# Designing a nanobody against a Flavobacteriaceae histidine kinase

The target is a histidine kinase from Flavobacteriaceae, possibly a single domain of it.

Target sequence: MFSIFQELTTNTLKYAKANTIDIQLDVLNECLFFVYEDDGIGFDLSMITLGIGLTNIKNRVENYNGILHIDSKPNRGTNINIEIPLKA

Starting nanobody, numbered sequentially: QVQLQESGGGLVQAGGSLRLSCAVSGILEEFRYAYWYRQAPGKQRELVAIILSNGSIHYADSAKGRFTISRDNTKNTVYLQMDNLKPEDTAVYYCNARVRGQHYWGQGTQVTVSS

Predicted complex (target, then binder):
């Protein structure tokens, strides 16, 4: 599970050209939340297929019955949320 | 410059209700997610409620069923409706938002629940 967060952070940092990055990991009501935010270059979700790194992360999150959500726009940075239930 | 201002705190009797607001100013875009925290005297700050960028909402066990987080993106404001308040809900309540990779905190609003 922690490798998912490491890979996400590593892959995003390679391409973000960000000055500021915020990462928060929380547990609330038996759900794990990983929240990533940056001020980087962003990308247009309507015009991009997920890269191999993000596709792998999505699949692994889904194997934990979790949700991956990406909110990004060109020049408006990237936000990535992962929600994983801790109780099956 | 991004600023957060909490309001709506005050003194209320147990069983009462309060609605907290957190106004976010100094941004050109909608903020993506927000958190409500609280800190009682001599205790660690604790997370109370989350609203994520996809609209997902989650609550601490202590707040579930009594508190409701919501937001109005047209006003860049986050709300925390607190019903059936208890003396243990007494704390300073803080909103926290992240904009473009930076944390922003409000000054906090005092909620006091008398028995």
């Amino acid at each position: 599970m922690f490798s998912i967060f490491q890979e996400l952070t590593t892959n995003t940092l390679k391409y973000a050209k960000a000055n500021t990055i915020d990462i928060q990991l929380d547990v609330l009501n038996e759900c794990l939340f990983f929240v990533y935010e940056d001020d980087g270059i962003g990308f247009d979700l309507s015009m991009i297929t997920l890269g191999i790194g993000l596709t792998n992360i999505k699949n692994r999150v889904e194997n934990y019955n979790g949700i991956l959500h990406i909110d990004s726009k060109p020049n408006r940075g990237t936000n990535i949320n992962i929600e994983i239930p801790l109780k099956a | 410059q991004v600023q957060l201002q909490e309001s709506g705190g005050g003194l209320v009797q147990a069983g009462g209700s309060l609605r907290l607001s957190c106004a976010v100013s100094g941004i050109l875009e909608e903020f993506r997610y927000a958190y409500w925290y609280r800190q009682a005297p001599g205790k660690q700050r604790e997370l109370v409620a989350i609203i994520l960028s996809n609209g997902s909402i989650h609550y601490a066990d202590s707040a579930k069923g009594r508190f409701t987080i919501s937001r109005d993106n047209t006003k860049n404001t986050v709300y925390l409706q607190m019903d059936n308040l208890k003396p243990e809900d007494t704390a300073v309540y803080y909103c926290n938002a992240r904009v473009r990779g930076q944390h922003y905190w409000g000054q906090g609003t005092q909620v006091t629940v008398s028995s």

All structures and binding effects here are computed predictions, not experimental findings.

## The three binding loops

Do arginine 32 to serine (CDR1) and asparagine 54 to histidine (CDR2) raise predicted affinity? The binder's Arg32 forms salt bridges with target Glu37 and Asp71, while its Asn54 lies against His69 and hydrogen-bonds to Glu83.

Result: No, predicted affinity falls sharply, and the starting nanobody remains the working design. The mutant cannot be placed reliably on the target. Disturbing both sets of contacts at once may be too costly, but neither substitution can be blamed alone.

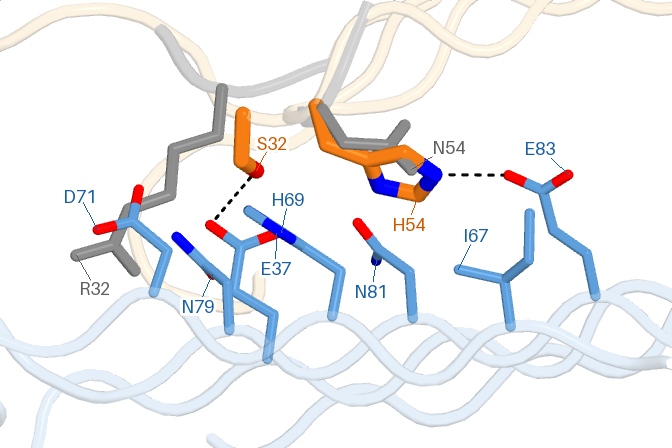
Arginine 32 to serine and asparagine 54 to histidine near target Glu37, His69, Asp71 and Glu83, with old side chains gray, new ones orange and target residues blue. The close-ups each come from a single predicted structure, whose polar contacts are dashed; the text goes by what most predictions agree on, which may be fewer bonds.

Is a mutant with glutamate 29 to aspartate (CDR1) and histidine 103 to glutamine (CDR3) worth pursuing? Glu29 pairs with target Arg76, and His103 hydrogen-bonds to target Asp22.

Result: Yes, it is predicted to bind better and becomes the working design. Both interactions survive, and Asp29 also rests against Arg76. The shorter acid may fit more snugly, though either substitution could supply the gain.

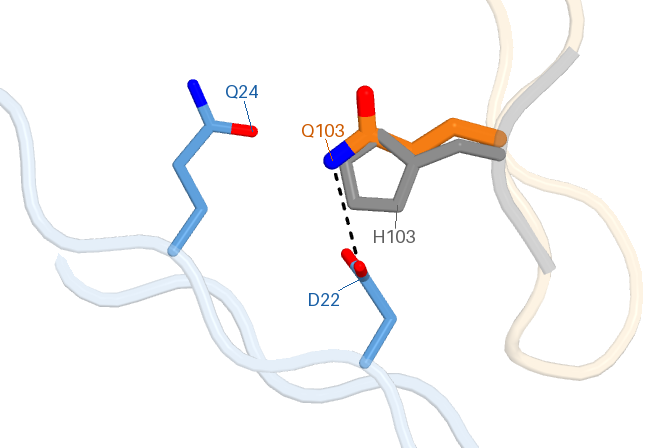
Histidine 103 to glutamine beside target Asp22 and Gln24.

Does glycine 101 to isoleucine (CDR3) damage predicted binding? Gly101 only grazes two target segments, Thr20 to Asp22 and Glu37 to Asp39.

Result: It does; predicted binding suffers, so glycine stays. Ile101 presses against Thr20, Ile21, Asp22 and Asp38 and gains a backbone hydrogen bond to Glu37. However, binder Arg100 loses its own bond to Glu37, and CDR1 loses some packing. The added bulk probably displaces its neighbors.

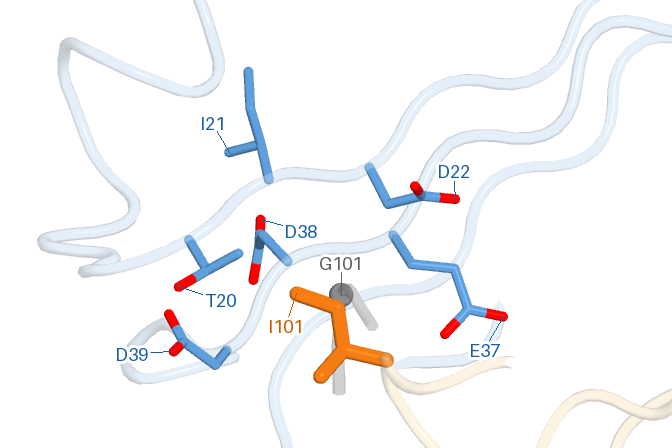
Glycine 101 to isoleucine among target Thr20, Ile21, Asp22, Glu37 and Asp38.

## Around CDR2 and the strands it faces

Is the nanobody predicted to bind better with phenylalanine 31 to isoleucine (CDR1) and asparagine 54 to tyrosine? Phe31 has no lasting target contact, while Asn54 meets target His69 and Glu83.

Result: No, it is predicted to bind worse, and both are dropped. Tyr54 keeps the Glu83 hydrogen bond and spreads across His69, Asn81 and Glu83. Ile31 makes no steady contact, and binder Asp29 loses its packing against Arg76. A changed CDR1 shape could be responsible, but the contacts do not settle it.

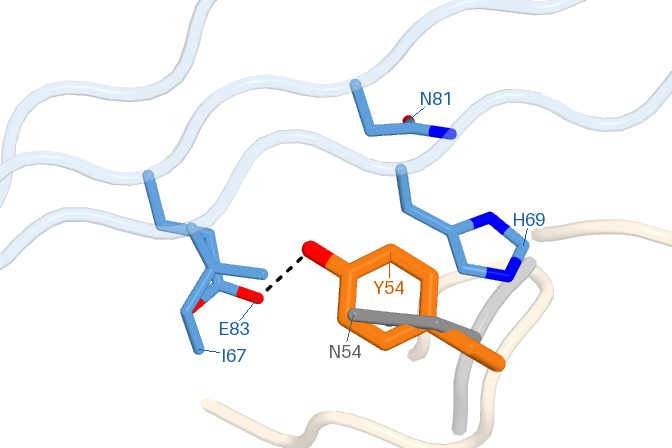
Asparagine 54 to tyrosine beside target His69, Asn81 and Glu83.

What about leucine 28 to lysine (CDR1) with leucine 52 to phenylalanine (CDR2)? The binder's Leu28 brushes target Arg76, and its Leu52 sits against target Phe33 and Glu83.

Result: Probably not worth it; binding is predicted to fall, so both leucines stay. Lys28 finds no partner. Phe52 reaches Phe33, Val35 and Asn81, but binder Ser53 trades its hydrogen bonds with Asn79 and Asn81 for one with Asp71. The larger ring may push CDR2 out of position.

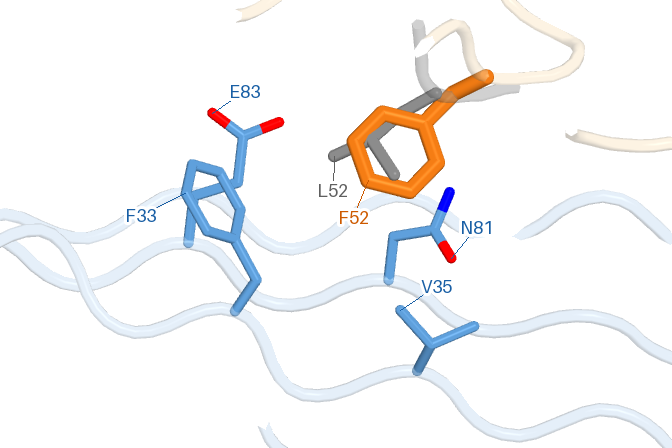
Leucine 52 to phenylalanine near target Phe33, Val35, Asn81 and Glu83.

Which is predicted to bind more tightly, the working design or a mutant with aspartate 29 to glycine and serine 56 to aspartate (CDR2)? Asp29 pairs with target Arg76, and Ser56 hydrogen-bonds to target Glu83.

Result: Neither; they are predicted to be about equivalent, and the working design stands. Gly29 gives up the salt bridge, and Asp56 puts a negative charge beside Glu83. Both look unfavorable, so the tie suggests that these positions are tolerant.

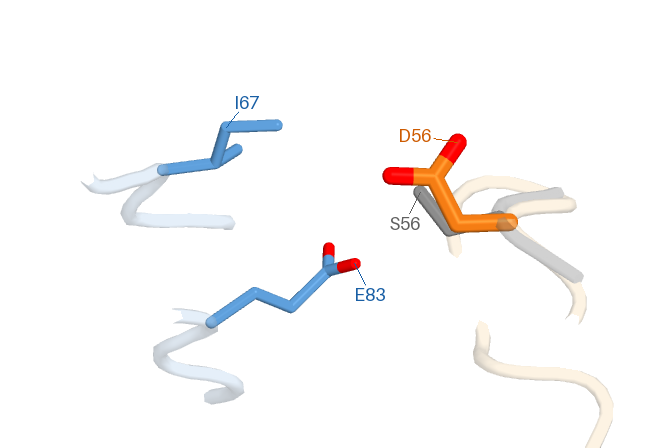
Serine 56 to aspartate near target Ile67 and Glu83.

Do serine 53 to tyrosine (CDR2) and glycine 101 to lysine bring a gain in computed affinity? Ser53 hydrogen-bonds to target Asn79 and Asn81, while Gly101 makes only glancing contacts.

Result: No, a large loss is predicted, and neither is kept. No dependable binding arrangement emerges. Both substitutions put large side chains where small ones sit close to the target, so crowding is a plausible cause.

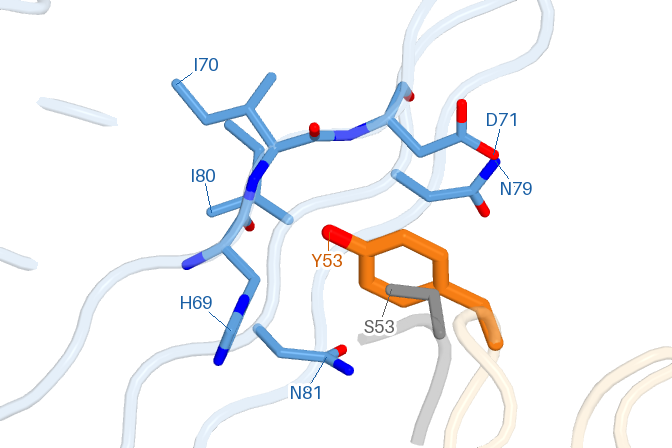
Serine 53 to tyrosine near target His69, Asp71, Asn79 and Asn81.

Is serine 53 to isoleucine with asparagine 54 to histidine worth pursuing? Ser53 bonds to target Asn79 and Asn81, and Asn54 to target Glu83.

Result: No, this mutant is predicted to bind worse and is set aside. Ile53 contacts His69, Asp71, Asn79 and Asn81, but only its backbone hydrogen-bonds, to Asn81. His54 touches His69 without bonding to Glu83. On this polar patch, extra packing apparently cannot replace side-chain hydrogen bonds.

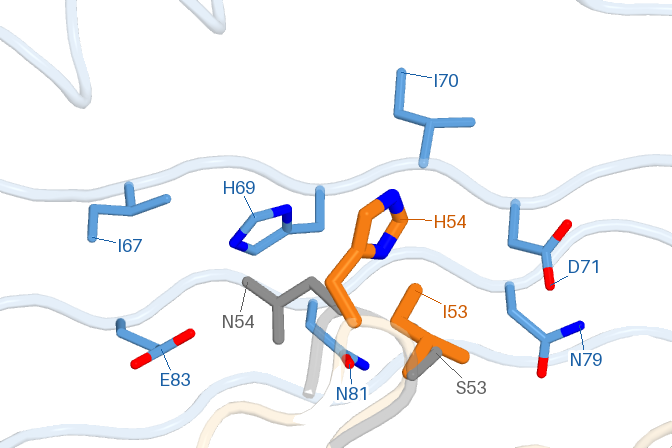
Serine 53 to isoleucine and asparagine 54 to histidine near target His69, Asn79, Asn81 and Glu83.

Are serine 56 to glycine and arginine 100 to tyrosine (CDR3) expected to harm binding? Ser56 bonds to target Glu83. Arg100 hydrogen-bonds to the backbone of target Asp39 and Asn75 and lies against Asp39 and Arg76.

Result: They are; predicted binding weakens, and both are discarded. Gly56 loses contact. Tyr100 keeps its backbone bond to Glu37 and touches Arg76, but no longer holds Asp39 or Asn75. Binder Gln103 also loses its hydrogen bond to Asp22. Given the earlier tolerance at 56, losing arginine's long, hydrogen-donating side chain is the likelier cause.

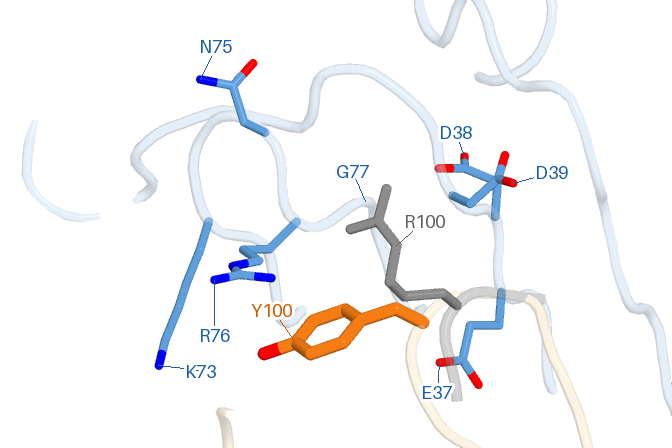
Arginine 100 to tyrosine near target Glu37, Asp39, Asn75 and Arg76.

## Around CDR1 and the neighboring loops

Is the nanobody expected to bind better with tyrosine 33 to asparagine (CDR1)? The Tyr33 ring rests on target Val35 and Asn79.

Result: Yes, better binding is predicted, and this becomes the working design. Asn33 hydrogen-bonds to Asn81, and binder Tyr35 gains a bond to Gln24. This lone substitution suggests that a compact amide, able to both donate and accept hydrogen bonds, suits the target's asparagines better than a bulky ring.

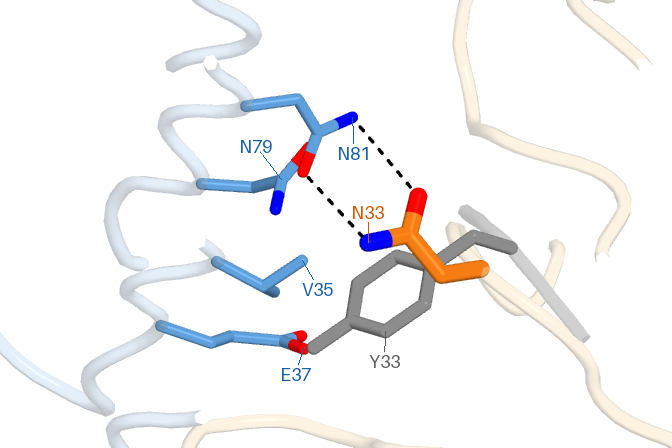
Tyrosine 33 to asparagine near target Val35, Glu37, Asn79 and Asn81.

Would arginine 32 to asparagine with asparagine 33 to tryptophan be worthwhile? Arg32 bridges target Glu37 and Asp71, and Asn33 bonds to target Asn81.

Result: Probably not; predicted binding drops, so the working design is unchanged. Asn32 merely skims Asp71, and Trp33 leans on Glu37 without bonding to Asn81. The mutant probably gives up too many polar contacts with little in return.

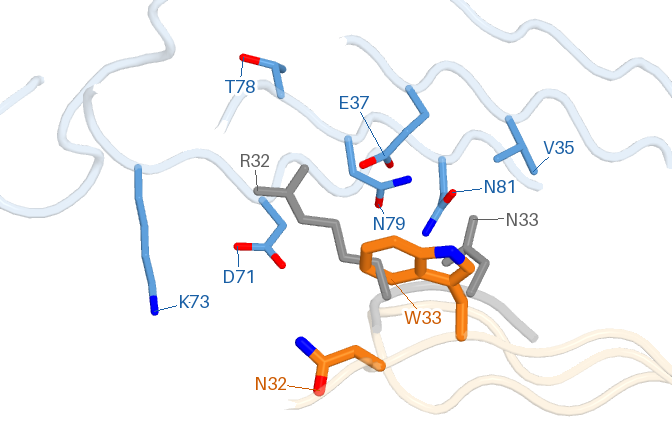
Arginine 32 to asparagine and asparagine 33 to tryptophan near target Glu37, Asp71, Asn79 and Asn81.

Which is expected to bind more tightly, the working design or a mutant with aspartate 29 to glutamate and glycine 101 to valine? Asp29 pairs with target Arg76, and Gly101 lies lightly beside target Thr20 and Glu37.

Result: The working design has the stronger predicted binding, and it stays. Glu29 preserves the salt bridge. Val101 contacts Thr20 and Glu37 to Asp39, while Glu37 switches its salt bridge from binder Arg32 to binder Arg98. As with isoleucine, bulk at 101 seems to disturb nearby contacts.

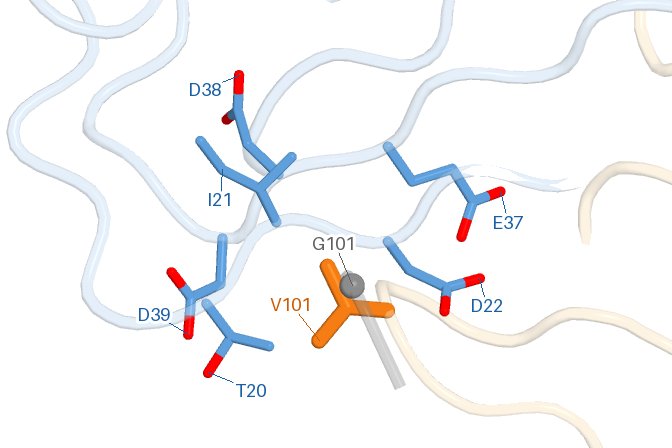
Glycine 101 to valine among target Thr20, Glu37, Asp38 and Asp39.

Do arginine 32 to threonine and asparagine 54 to tyrosine raise modelled affinity? Arg32 holds target Glu37, Asp71 and the backbone of Arg76 and Gly77. Asn54 now touches only target His69.

Result: Yes, predicted affinity improves, and both enter the working design. Thr32 has no steady contact, but binder Glu30 now pairs with Lys73, and Phe31 settles against Asp71 and Ser72. Tyr54 covers His69 and Asn81 and bonds to Glu83. A repositioned CDR1 and a broader CDR2 contact may together outweigh the lost salt bridges. Since Tyr54 also appears in a mutant predicted to be weaker, context seems to matter.

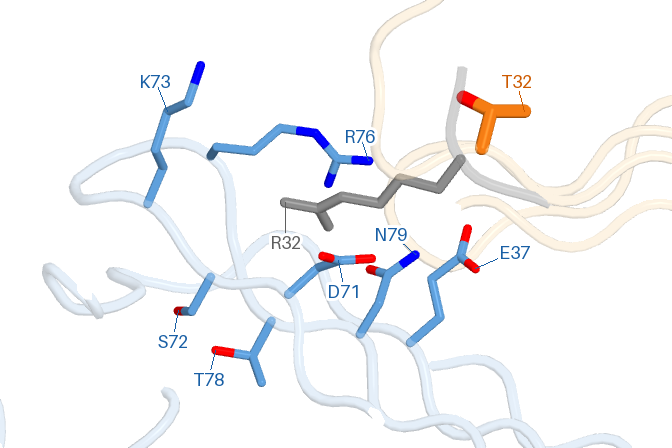
Arginine 32 to threonine near target Glu37, Asp71, Ser72 and Lys73.

Is glutamate 30 to valine with tyrosine 35 to phenylalanine, both in CDR1, worth pursuing? Glu30 pairs with target Lys73, while Tyr35 only grazes target Asp26 and Val35.

Result: No, weaker binding is predicted, and neither is kept. Val30 loses the salt bridge, and Phe35 rests on Gln24. Binder Phe31 leaves the target as Thr32 engages Glu37 and Asn79. Removing two polar groups may be unfavorable, but the contacts give no clear explanation.

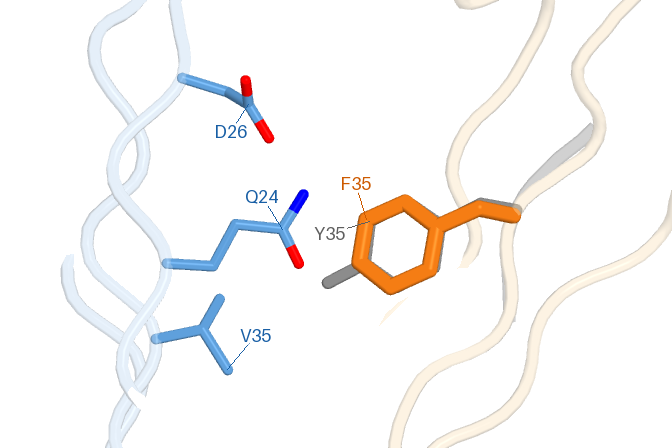
Tyrosine 35 to phenylalanine near target Gln24, Asp26 and Val35.

Do glutamate 30 to serine and tyrosine 59 to threonine (CDR2) damage predicted binding? Glu30 pairs with target Lys73, and Tyr59 makes slight contact with target Leu28 and Asn29.

Result: They do not; predicted binding improves, and both join the working design. Ser30 has no lasting contact, so the Lys73 salt bridge appears dispensable. Binder Phe31 again withdraws, while Thr32 hydrogen-bonds to both Glu37 and Asn79, and the Thr59 backbone bonds to Asn29. These new bonds may explain the gain, though the substitutions' shares are unknown.

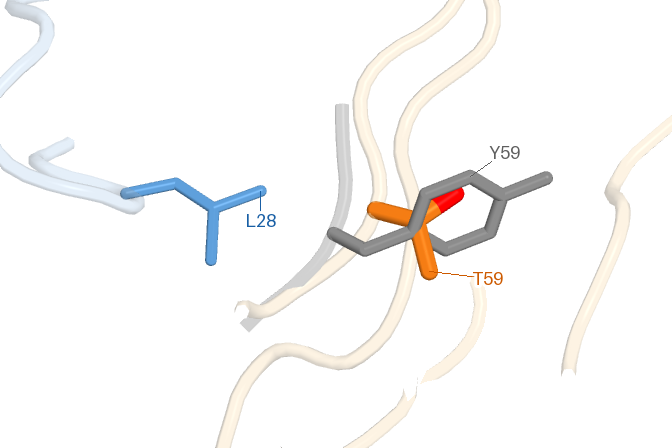
Tyrosine 59 to threonine beside target Leu28.

Is the nanobody predicted to bind better with asparagine 33 to glycine and arginine 100 to phenylalanine? Asn33 now bonds to target Asn79 and Asn81, and Arg100 to target Glu37, Asp39 and Arg76.

Result: No, predicted binding is worse, and both are dropped. Gly33 loses contact. Phe100 lies against Asp71, Lys73 and Arg76 to Asn79 but forms no hydrogen bonds, and binder Ser53 releases Asn79. Broad ring contact again seems a poor exchange for polar bonds.

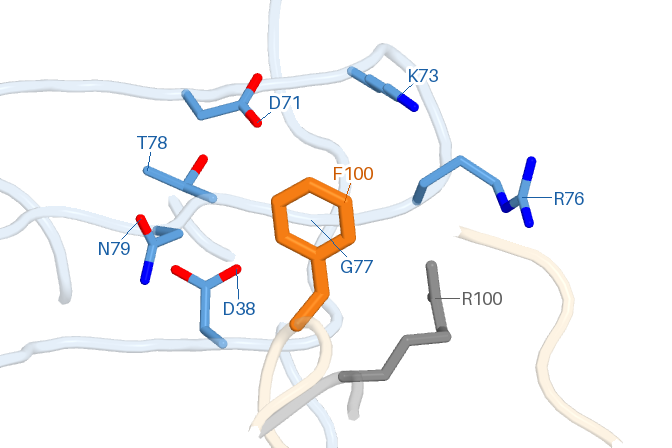
Arginine 100 to phenylalanine near target Asp71, Lys73, Arg76 and Asn79.

## The interface as a whole

The best design carries Asp29, Ser30, Thr32, Asn33, Tyr54, Thr59 and Gln103. It is predicted to bind far better than the starting nanobody, with a confidently modelled interface.

Final sequence: QVQLQESGGGLVQAGGSLRLSCAVSGILDSFTNAYWYRQAPGKQRELVAIILSYGSIHTADSAKGRFTISRDNTKNTVYLQMDNLKPEDTAVYYCNARVRGQQYWGQGTQVTVSS

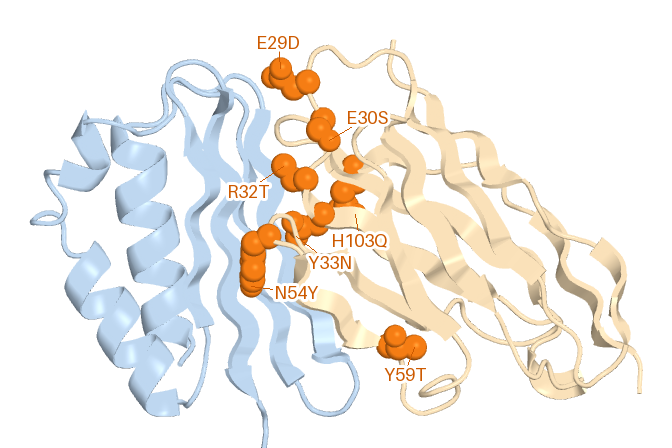
The final complex, with the target pale blue, the binder pale orange and side chains that differ from the start as orange spheres.

The predictions favor compact polar side chains facing target Glu37, Asn79 and Asn81, supplied by binder Thr32, Asn33 and Ser53. Beside them, binder Leu52 and Tyr54 cover Asn81, and Tyr54 reaches His69 and Glu83. Binder Leu47, Ile50 and His58 cover the hydrophobic patch at target Leu28 and Phe33, although they were never varied.

In CDR3, the predictions favor arginine at 100 to hold the backbone of target Asp39 and Arg76, and glycine at 101 to lie close to Glu37. Binder Arg98 and Gln103 provide polar partners for target Asp22 and Gln24.

The models discourage bulk at binder positions 33, 53 and 101, and aromatic rings at 52 and 100, though much of that evidence comes from paired substitutions. Salt bridges from positions 29, 30 and 32 appear expendable in the right context. Overall, the predictions favor well-placed hydrogen bonds over simply adding contact.